An arginine in a surface loop of the target sits between acidic side chains from both chains of an antibody Fv. The target is a carrier domain-containing protein from the Terrabacteria group, and the site also offers further arginines and a nonpolar helical patch. All structures and effects here are computed, not measured, with each outcome resting on how a structure prediction model rates the interface.

Target sequence: MTMLGAITKLVREYVDVDDDQLTRDTDPVRDLHLNSYDLMSIIGRLESDLGIEIGERDVRRLVTLGDLDDYIRSKLAA

Starting Fv: VH: EVQLVESGAEVKKPGSSVKVSCKASGGPSSNYEYTWVRQAPGQGLEWVGGFIPFKGTANYAQKFQGRVTITADESTSTAYMELTSLTSEDTAVYYCAREPYFGPPDDSPWGQGTLVTVSS VL: DIQLTQSPSSLSASVGDRVTITCQASQDVNIRLNWYQQKPGKAPNLLIYDASRLQTGVPSRFRGSGSGTDFTFTISSLQPEDIATYYCQQDKSSPDTFGQGTRLEIK

Predicted starting complex, target first:
């Protein structure tokens, strides 16, 4: 499963959408209406699942699922 | 479309306190961070602090630690900044601003500013 | 605290000129550097966030670039309505801080 695939799987636990409706360009706040509590939960689960620390201020301005995917992949490459 | 409306100008004596309100249109939301920025006459912008309602946490610039309290009431969509032990150095326009906690700052309005004048 | 130093502190330029303002951070802020425009008597207005991303509704003549400690703000063709003071601001690390401002005038 790709990193984006892992992200979209988690997102679908919080919003009822099909996989093909979730793309790199999807904005979880504006397009999916996820609240901050749900987004914090998703971020926390990614941290736990991947064993990484995700910077809160770094991730706050990431606009799309693709931006989040890119950020996480950069953290894992280090 | 969201507007922030601040309370009216205040004239205060040294040693007193001021509480400025900032009401957002469009109803309550815990998805935002509220910030306060001030500007003394003829001077630049200075960050005072911020408050994140859903986390219940505030952060303040060091020079205001112990004198400032920033809060928000989600039921009325209103943020507040209280500054105590005022001196003439606190004379400034106080702006509130709001931005989404997550995502781009597309809906990040600023209030019109509240002039606080501290004089004897 | 992270200090931001803008250059120049003021400048005058003609309509149509390219205007460049720089901002240097005392510590690495990655891309968490924003640019604001403030006209006299008005609240600041966000133009650029995260170093290079244009805020909705902001004309494309405004551009930002940089990462780390060195950032540049450019107006590709200065317009009369661009008379303002411009500030950089970082929100990488609390407390947020602003540069001292750059006052832009039209010749």
């Amino acid at each position: 499963m790709t990193m984006l695939g892992a992200i979209t799987k988690l997102v679908r636990e919080y919003v009822d959408v099909d996989d093909d409706q979730l793309t790199r360009d999807t904005d979880p706040v504006r397009d999916l209406h996820l609240n901050s509590y749900d987004l914090m939960s998703i971020i926390g689960r990614l941290e736990s699942d991947l064993g990484i620390e995700i910077g809160e201020r770094d991730v706050r301005r990431l606009v799309t699922l693709g931006d989040l995917d890119d950020y996480i992949r950069s953290k894992l490459a280090a | 479309e969201v507007q922030l409306v601040e309370s009216g100008a205040e004239v205060k004596k040294p040693g007193s306190s001021v509480k400025v309100s900032c009401k957002a249109s469009g109803g309550p939301s815990s998805n935002y961070e509220y910030t306060w920025v001030r500007q003394a006459p003829g001077q630049g912008l200075e960050w005072v602090g911020g408050f994140i309602p859903f986390k219940g946490t505030a952060n303040y610039a060091q020079k205001f630690q112990g004198r400032v309290t920033i809060t928000a009431d989600e039921s009325t969509s209103t943020a507040y900044m209280e500054l105590t032990s005022l001196t003439s150095e606190d004379t400034a326009v106080y702006y509130c601003a709001r931005e989404p906690y997550f995502g781009p700052p597309d809906d990040s309005p600023w209030g019109q500013g509240t002039l606080v004048t501290v004089s004897s | 605290d992270i200090q931001l130093t803008q250059s120049p502190s003021s400048l005058s330029a003609s309509v149509g000129d390219r205007v460049t303002i720089t901002c240097q951070a005392s510590q690495d802020v990655n891309i968490r550097l924003n640019w604001y425009q403030q006209k006299p008597g008005k609240a600041p207005n966000l133009l650029i966030y995260d170093a290079s991303r244009l805020q909705t509704g902001v004309p494309s003549r405004f551009r930002g670039s940089g990462s780390g400690t060195d950032f540049t703000f450019t107006i590709s063709s200065l317009q009369p309505e661009d008379i303002a003071t411009y500030y950089c601001q970082q929100d990488k690390s609390s407390p947020d801080t602003f540069g001292q401002g750059t006052r832009l005038e039209i010749k």

Numbering runs sequentially along each chain rather than by an antibody scheme. Binder residues are marked heavy or light; unmarked residues, such as that arginine, Arg61, belong to the target. Each variant is built on and compared with the current lead, initially the starting Fv.

Heavy Tyr101 packs against and hydrogen-bonds to Glu56 and Arg60, while light Asp50 pairs with Arg61. What does heavy Tyr101Asn + light Asp50Tyr do?

Prediction: The variant is a poorer predicted binder, with no reliable pose. Losing both the ring against Arg60 and a countercharge for Arg61 is a plausible cause.

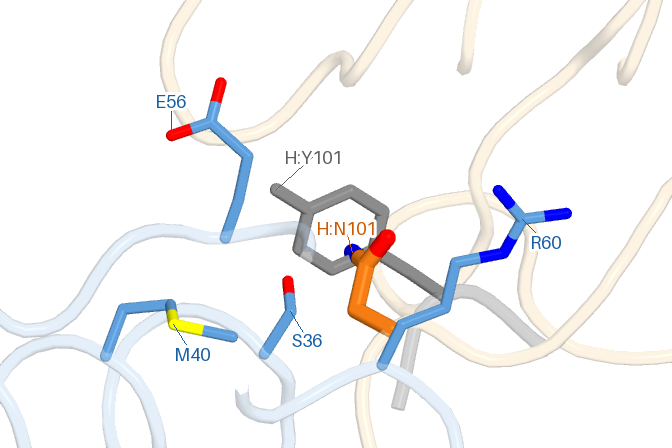
Heavy Tyr101Asn near Ser36, Met40, Glu56 and Arg60, with the old side chain gray, the new one orange and target residues blue. The close-ups each come from a single predicted structure, whose polar contacts are dashed; the text counts only contacts that most of the models share.

What follows from heavy Lys55Leu + heavy Glu99Ile + heavy Pro105Lys + light Arg32Leu? In order, the old residues pair with Glu56, pair with Arg60 and Arg61, rest on Arg61, and hydrogen-bond to the Arg57 backbone.

Prediction: Binding is predicted to diminish, and the pose is uncertain. A lysine beside Arg61 may be repelled, especially with a nearby acid gone.

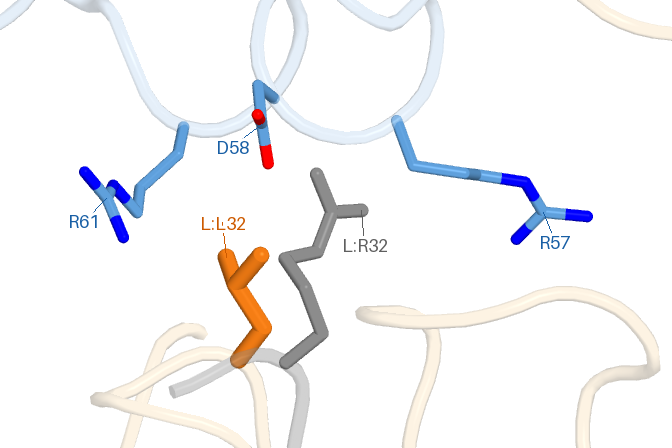
Light Arg32Leu beside Arg57, Asp58 and Arg61.

Light Arg32 bonds to the Arg57 backbone, while light Arg53 and light Lys92 form salt bridges with Asp67 and Asp58. How does light Arg32Gly + light Arg53Tyr + light Lys92Tyr fare?

Prediction: This is a poorer predicted binder that the model cannot place confidently. Neutral replacements probably cannot make up for the charged contacts removed.

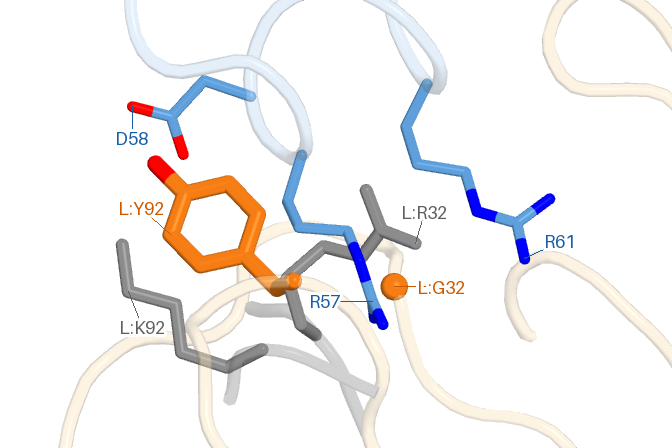
Light Arg32Gly + light Lys92Tyr with Arg57, Asp58 and Arg61.

What about heavy Tyr101Phe + light Arg32Met + light Asn34Gln + light Asp91Asn? The tyrosine contacts Glu56 and Arg60, the arginine bonds to Arg57, the asparagine grazes Arg61, and the aspartate engages Arg57 and Arg61.

Prediction: The set is predicted to diminish binding, leaving no dependable pose. Though similar in size, the light replacements remove hydrogen-bond donors and an acid, which may matter among these arginines.

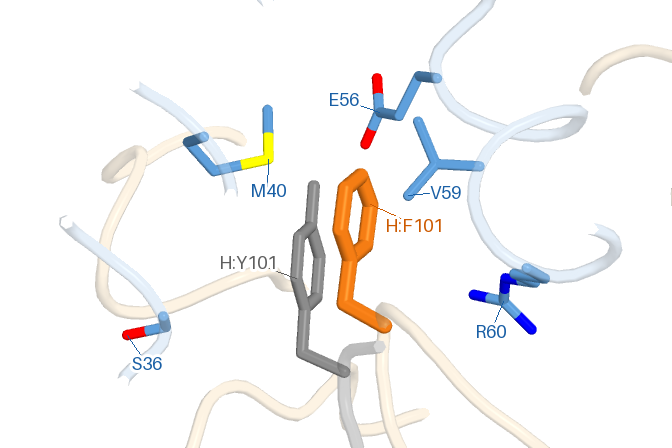
Heavy Tyr101Phe amid Met40, Glu56, Val59 and Arg60.

Heavy Asp106 pairs with Arg30, light Arg32 bonds to the Arg57 backbone, and light Ser94 brushes Arg57. What comes of heavy Asp106Gly + light Arg32Ile + light Ser94Lys?

Prediction: A poorer predicted binder results, its placement unclear. Besides the lost polar contacts, the added lysine may repel Arg57.

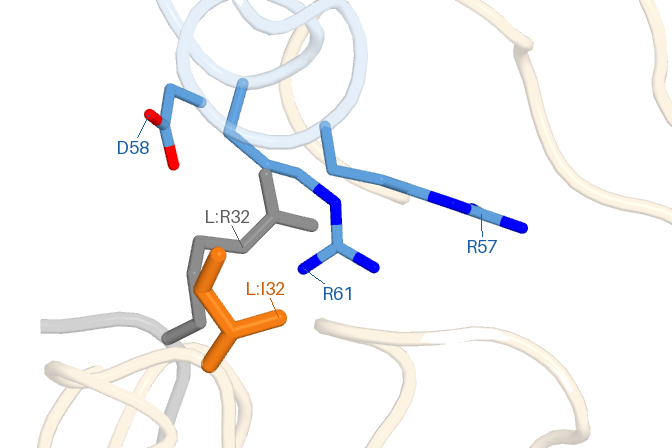
Light Arg32Ile next to Arg57, Asp58 and Arg61.

What is the effect of heavy Pro28Thr + heavy Ser30Asp + heavy Tyr101Phe? Only the tyrosine has steady target contacts, with Glu56 and Arg60.

Prediction: The replacements are predicted to boost binding, and all enter the current lead. Heavy Asp30 hydrogen-bonds through its backbone to Ser36, heavy Phe101 still packs against Glu56 and Arg60, and heavy Thr28 makes no lasting contact. The tyrosine hydroxyl appears dispensable, though no single replacement can be credited.

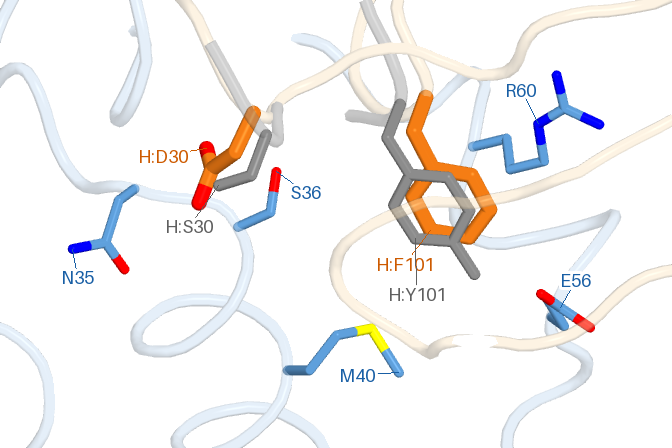
Heavy Ser30Asp + heavy Tyr101Phe with Ser36, Met40, Glu56 and Arg60.

Heavy Phe102 lies against Ser36, Leu39, Met40, Ile43 and Val59. Heavy Lys55 pairs with Glu56, light Lys92 pairs with Asp58, and light Ser94 skims Arg57. How does heavy Lys55Asn + heavy Phe102Thr + light Lys92Tyr + light Ser94Trp compare?

Prediction: It is a far poorer predicted binder, without a trustworthy pose. Threonine is probably too small and polar to cover the nonpolar patch.

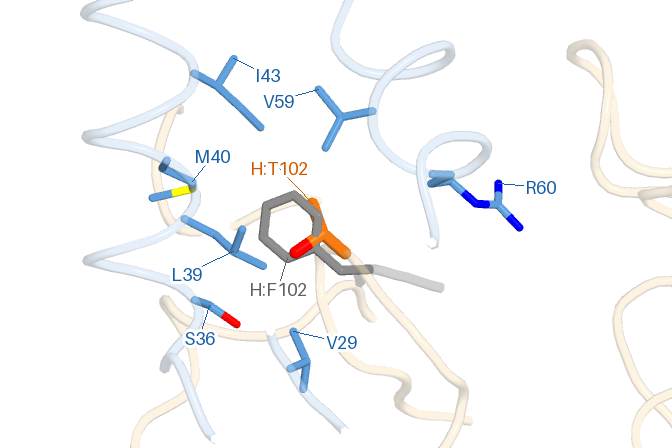
Heavy Phe102Thr facing Leu39, Met40, Ile43 and Val59.

Heavy Pro53 has no steady target contact, and light Ser93 only just reaches Arg57. What does heavy Pro53Leu + light Ser93Glu do?

Prediction: This better predicted binder becomes the current lead. Neither new residue adds contacts, so the cause is unclear, although glutamate may suit the basic surroundings. Elsewhere, heavy Phe101 gains Met40 packing and a backbone bond to Arg61, heavy Gly103 switches its backbone bond from Arg60 to Leu62, and light Asp50 stops packing against Arg61.

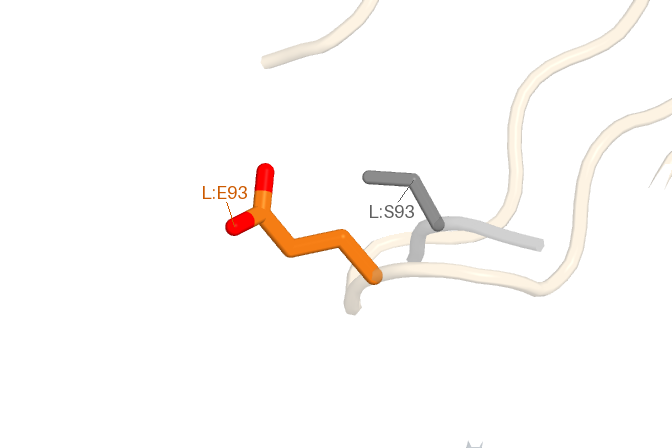
Light Ser93Glu, with no target residue near enough to draw.

What happens with heavy Phe54Tyr + heavy Phe101Met? The first ring covers Ser36, Tyr37 and Met40; the second meets Met40, Glu56 and Arg60.

Prediction: Binding is predicted to diminish sharply. Heavy Tyr54 keeps only Met40, and heavy Met101 merely grazes Glu56, Val59 and Arg60. The lost packing seems to outweigh gains elsewhere, including a salt bridge from heavy Glu33 to Arg57.

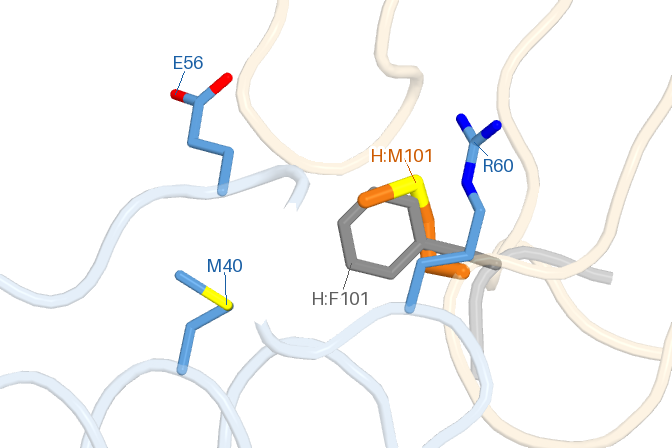
Heavy Phe101Met with Met40, Glu56 and Arg60.

Heavy Gly103 bonds to the Leu62 backbone, and light Arg32 to those of Arg57, Asp58 and Arg60. Light Tyr49 leans on Arg61, and light Ser94 brushes Arg57. How does heavy Gly103Trp + light Arg32Tyr + light Tyr49Ala + light Ser94Asp fare?

Prediction: It is a much poorer predicted binder, and no clear pose emerges. Tryptophan may block the close backbone approach that glycine allows, while the light chain gives up contacts to the same stretch.

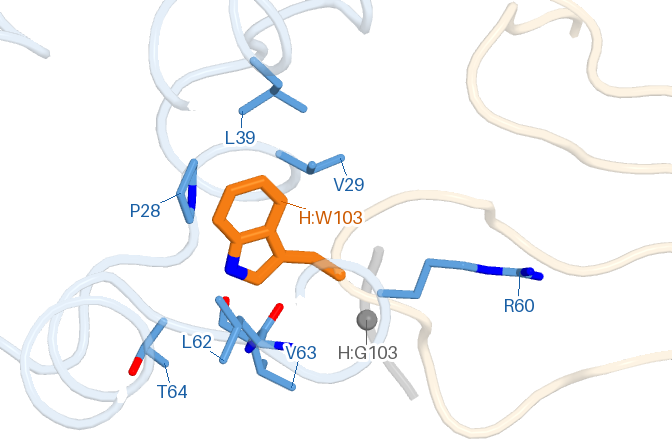
Heavy Gly103Trp near Pro28, Val29, Leu62 and Val63.

What of heavy Phe101Ile + heavy Phe102Tyr + heavy Gly103Glu + light Lys92Phe? Both rings touch Met40, the second also Leu39, Ile43 and Val59; the glycine bonds to Leu62, and the lysine pairs with Asp58.

Prediction: The combination is predicted to diminish binding greatly, with its geometry unresolved. Burying a hydroxyl and a carboxylate against nonpolar residues would likely be costly.

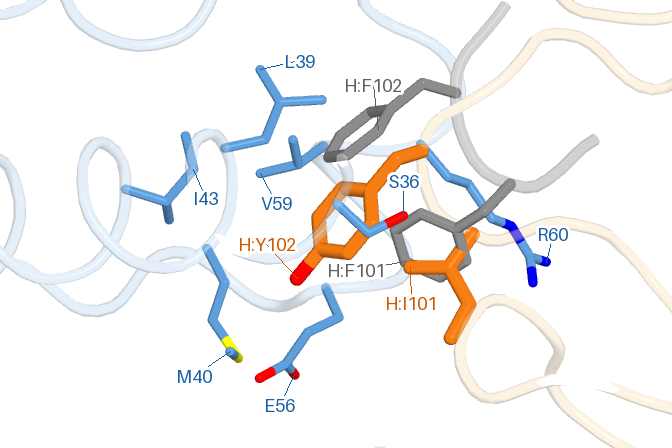
Heavy Phe101Ile + heavy Phe102Tyr among Leu39, Met40, Ile43 and Val59.

Heavy Asp30 bonds to the Ser36 backbone, heavy Phe54 covers Ser36, Tyr37 and Met40, and heavy Pro104 rests on Val63. What does heavy Asp30Tyr + heavy Phe54Tyr + heavy Pro104Ala give?

Prediction: The result is a far poorer predicted binder. Heavy Tyr30 and heavy Ala104 hardly reach their partners, heavy Tyr54 again keeps only Met40, and heavy Asn31 loses its Ser36 bond. The surface around Ser36 may accommodate tyrosines badly.

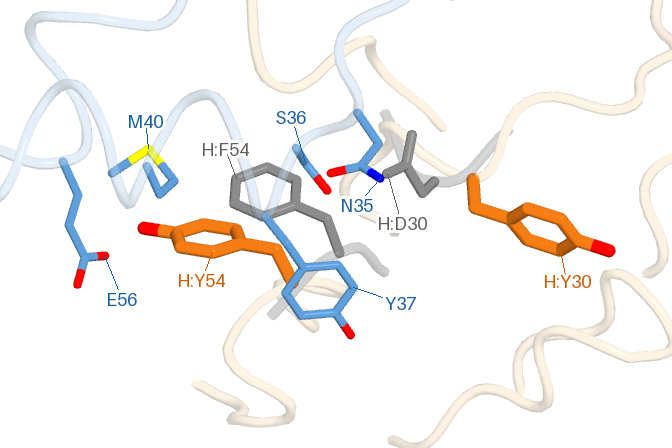
Heavy Asp30Tyr + heavy Phe54Tyr around Ser36, Tyr37 and Met40.

What follows from heavy Phe54Asn + heavy Lys55Leu + heavy Glu99Tyr + heavy Pro105Asp? The ring covers Ser36, Tyr37 and Met40, the lysine pairs with Glu56, the glutamate pairs with Arg60 and Arg61, and the proline rests on Arg61.

Prediction: These replacements are predicted to boost binding greatly, and all join the current lead. Heavy Asn54 hydrogen-bonds to Ser36 while retaining Tyr37 and Met40, heavy Leu55 packs against Met40, heavy Tyr99 lies against Arg60, and heavy Asp105 forms a salt bridge with Arg61. Heavy Phe101 shifts from Glu56 and Arg60 toward Leu39, and heavy Glu33 picks up Arg57. Better nonpolar coverage and new polar bonds plausibly outweigh the lost salt bridges, but the contributions cannot be separated.

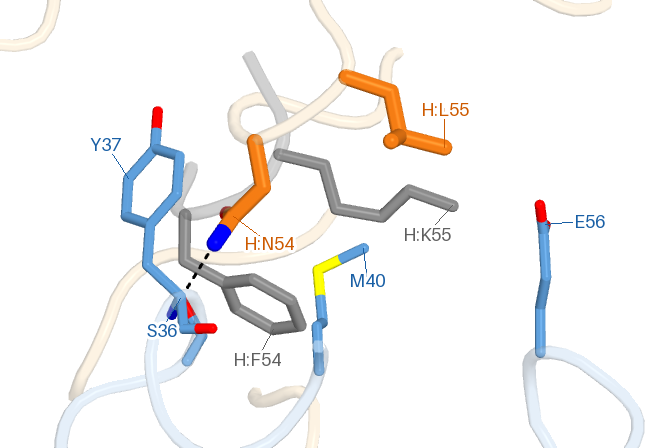
Heavy Phe54Asn + heavy Lys55Leu with Ser36, Tyr37, Met40 and Glu56.

Heavy Phe102 now nestles among Pro28, Leu39, Val59, Leu62, Val63 and Leu68, and heavy Gly103 bonds to the Arg61 and Leu62 backbones. Light Asp50 pairs with Arg61, and light Ser94 hydrogen-bonds to Arg57. How does heavy Phe102Tyr + heavy Gly103Asp + light Asp50Leu + light Ser94Gly compare?

Prediction: It is a much poorer predicted binder of uncertain pose. The hydrophobic pocket probably disfavors polar groups, and both arginines lose a partner.

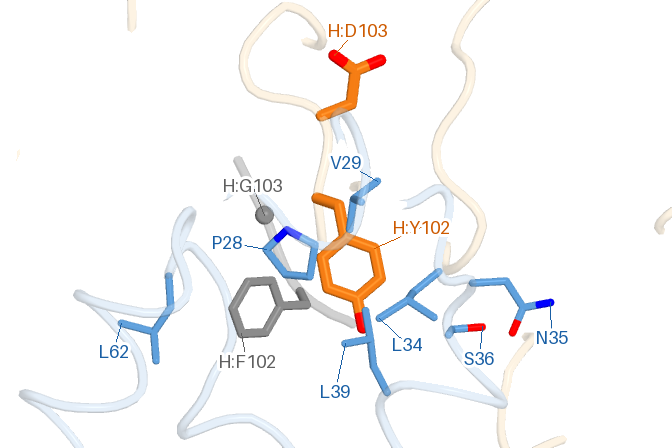
Heavy Phe102Tyr + heavy Gly103Asp overlaid on the earlier design's pose, near Pro28, Leu39 and Leu62.

What comes of heavy Tyr32Glu + heavy Pro104Ser + light Asn34Lys + light Ser94Ala? The tyrosine packs against Met40, the proline skims Arg61 and Val63, the asparagine grazes Arg61, and the serine bonds to Arg57.

Prediction: Binding is predicted to diminish steeply, and the new contacts cannot be read reliably. Glutamate seems ill suited to Met40, and lysine may repel Arg61.

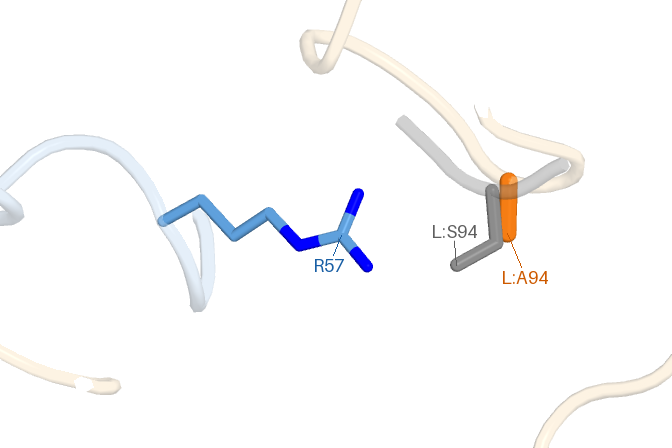
Light Ser94Ala beside Arg57, superimposed on the earlier design's pose.

Heavy Leu55 touches Met40, heavy Pro100 brushes Arg60, heavy Phe101 covers Leu39, Met40, Ile43 and Val59, and light Asp91 pairs with Arg60 and Arg61. What does heavy Leu55Ile + heavy Pro100Arg + heavy Phe101Leu + light Asp91Val do?

Prediction: It yields a far poorer predicted binder with no settled pose. Adding a base and removing an acid near Arg60 likely hurts, and leucine may underfill the ring's space.

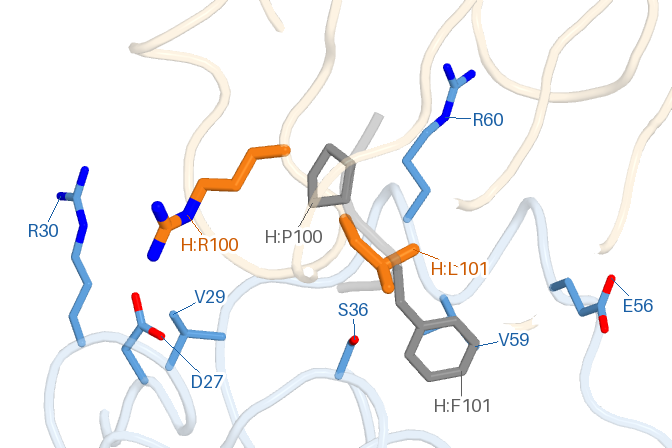
Heavy Pro100Arg + heavy Phe101Leu with Ser36, Glu56, Val59 and Arg60.

What about heavy Leu53Tyr + heavy Gly103Ser? The leucine grazes Tyr37, and the glycine bonds to the Arg61 and Leu62 backbones.

Prediction: The pair is predicted to diminish binding greatly, leaving the placement doubtful. Even a small side chain may disrupt the backbone pairing, though the tyrosine could also be responsible.

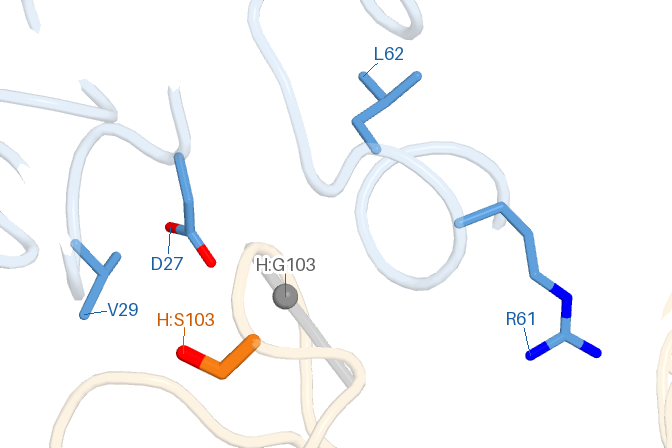
Heavy Gly103Ser near Asp27, Val29, Arg61 and Leu62.

Heavy Asp30 hydrogen-bonds to both the backbone and side chain of Ser36, while heavy Gly103 holds Arg61 and Leu62. How does heavy Asp30Gln + heavy Gly103Asp fare?

Prediction: This is a much poorer predicted binder, lacking a reliable pose. Glutamine may overreach Ser36, and aspartate may crowd the target loop despite its complementary charge.

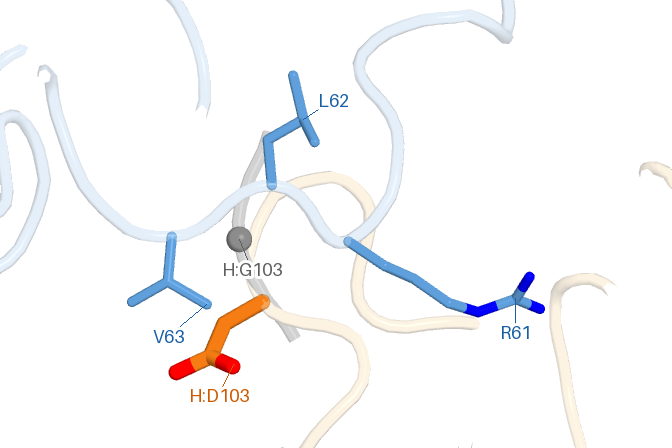
Heavy Gly103Asp laid onto the earlier design's pose, with Arg61, Leu62 and Val63.

The best design overall is a far better predicted binder than the start and has a confidently modelled interface. Its heavy chain carries Pro28Thr + Ser30Asp + Pro53Leu + Phe54Asn + Lys55Leu + Glu99Tyr + Tyr101Phe + Pro105Asp, and its light chain carries Ser93Glu.

Final Fv: VH: EVQLVESGAEVKKPGSSVKVSCKASGGTSDNYEYTWVRQAPGQGLEWVGGFILNLGTANYAQKFQGRVTITADESTSTAYMELTSLTSEDTAVYYCARYPFFGPDDDSPWGQGTLVTVSS VL: DIQLTQSPSSLSASVGDRVTITCQASQDVNIRLNWYQQKPGKAPNLLIYDASRLQTGVPSRFRGSGSGTDFTFTISSLQPEDIATYYCQQDKESPDTFGQGTRLEIK

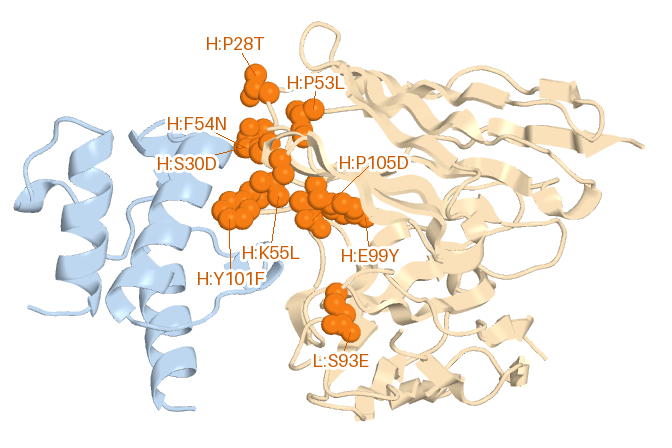
The whole final complex, with the target pale blue, the binder pale orange and side chains that differ from the start as orange spheres.

For this target, the predictions favor a hydrophobic center flanked by polar partners, although replacements always come in groups, so each positional preference is an inference. Heavy Phe101 and heavy Phe102 cover the nonpolar surface around Leu39 and Val59, and heavy Gly103 pairs with the Arg61 and Leu62 backbones. Heavy Tyr32 and heavy Leu55 pack against Met40, while short polar side chains, heavy Asp30 and heavy Asn54, bond to Ser36.

Around Arg57, Arg60 and Arg61, the predictions favor acids at heavy 33 and 105 and light 50, 91 and 96, with aromatic packing from heavy Tyr99 and light Tyr49. Light Arg32 appears worth keeping for its bonds to the target backbone, despite the like charges nearby. They disfavor additional positive charge facing those arginines, tyrosine at heavy 54, nonaromatic residues at heavy 101, polar groups at heavy 102, and any of the side chains tried at heavy 103.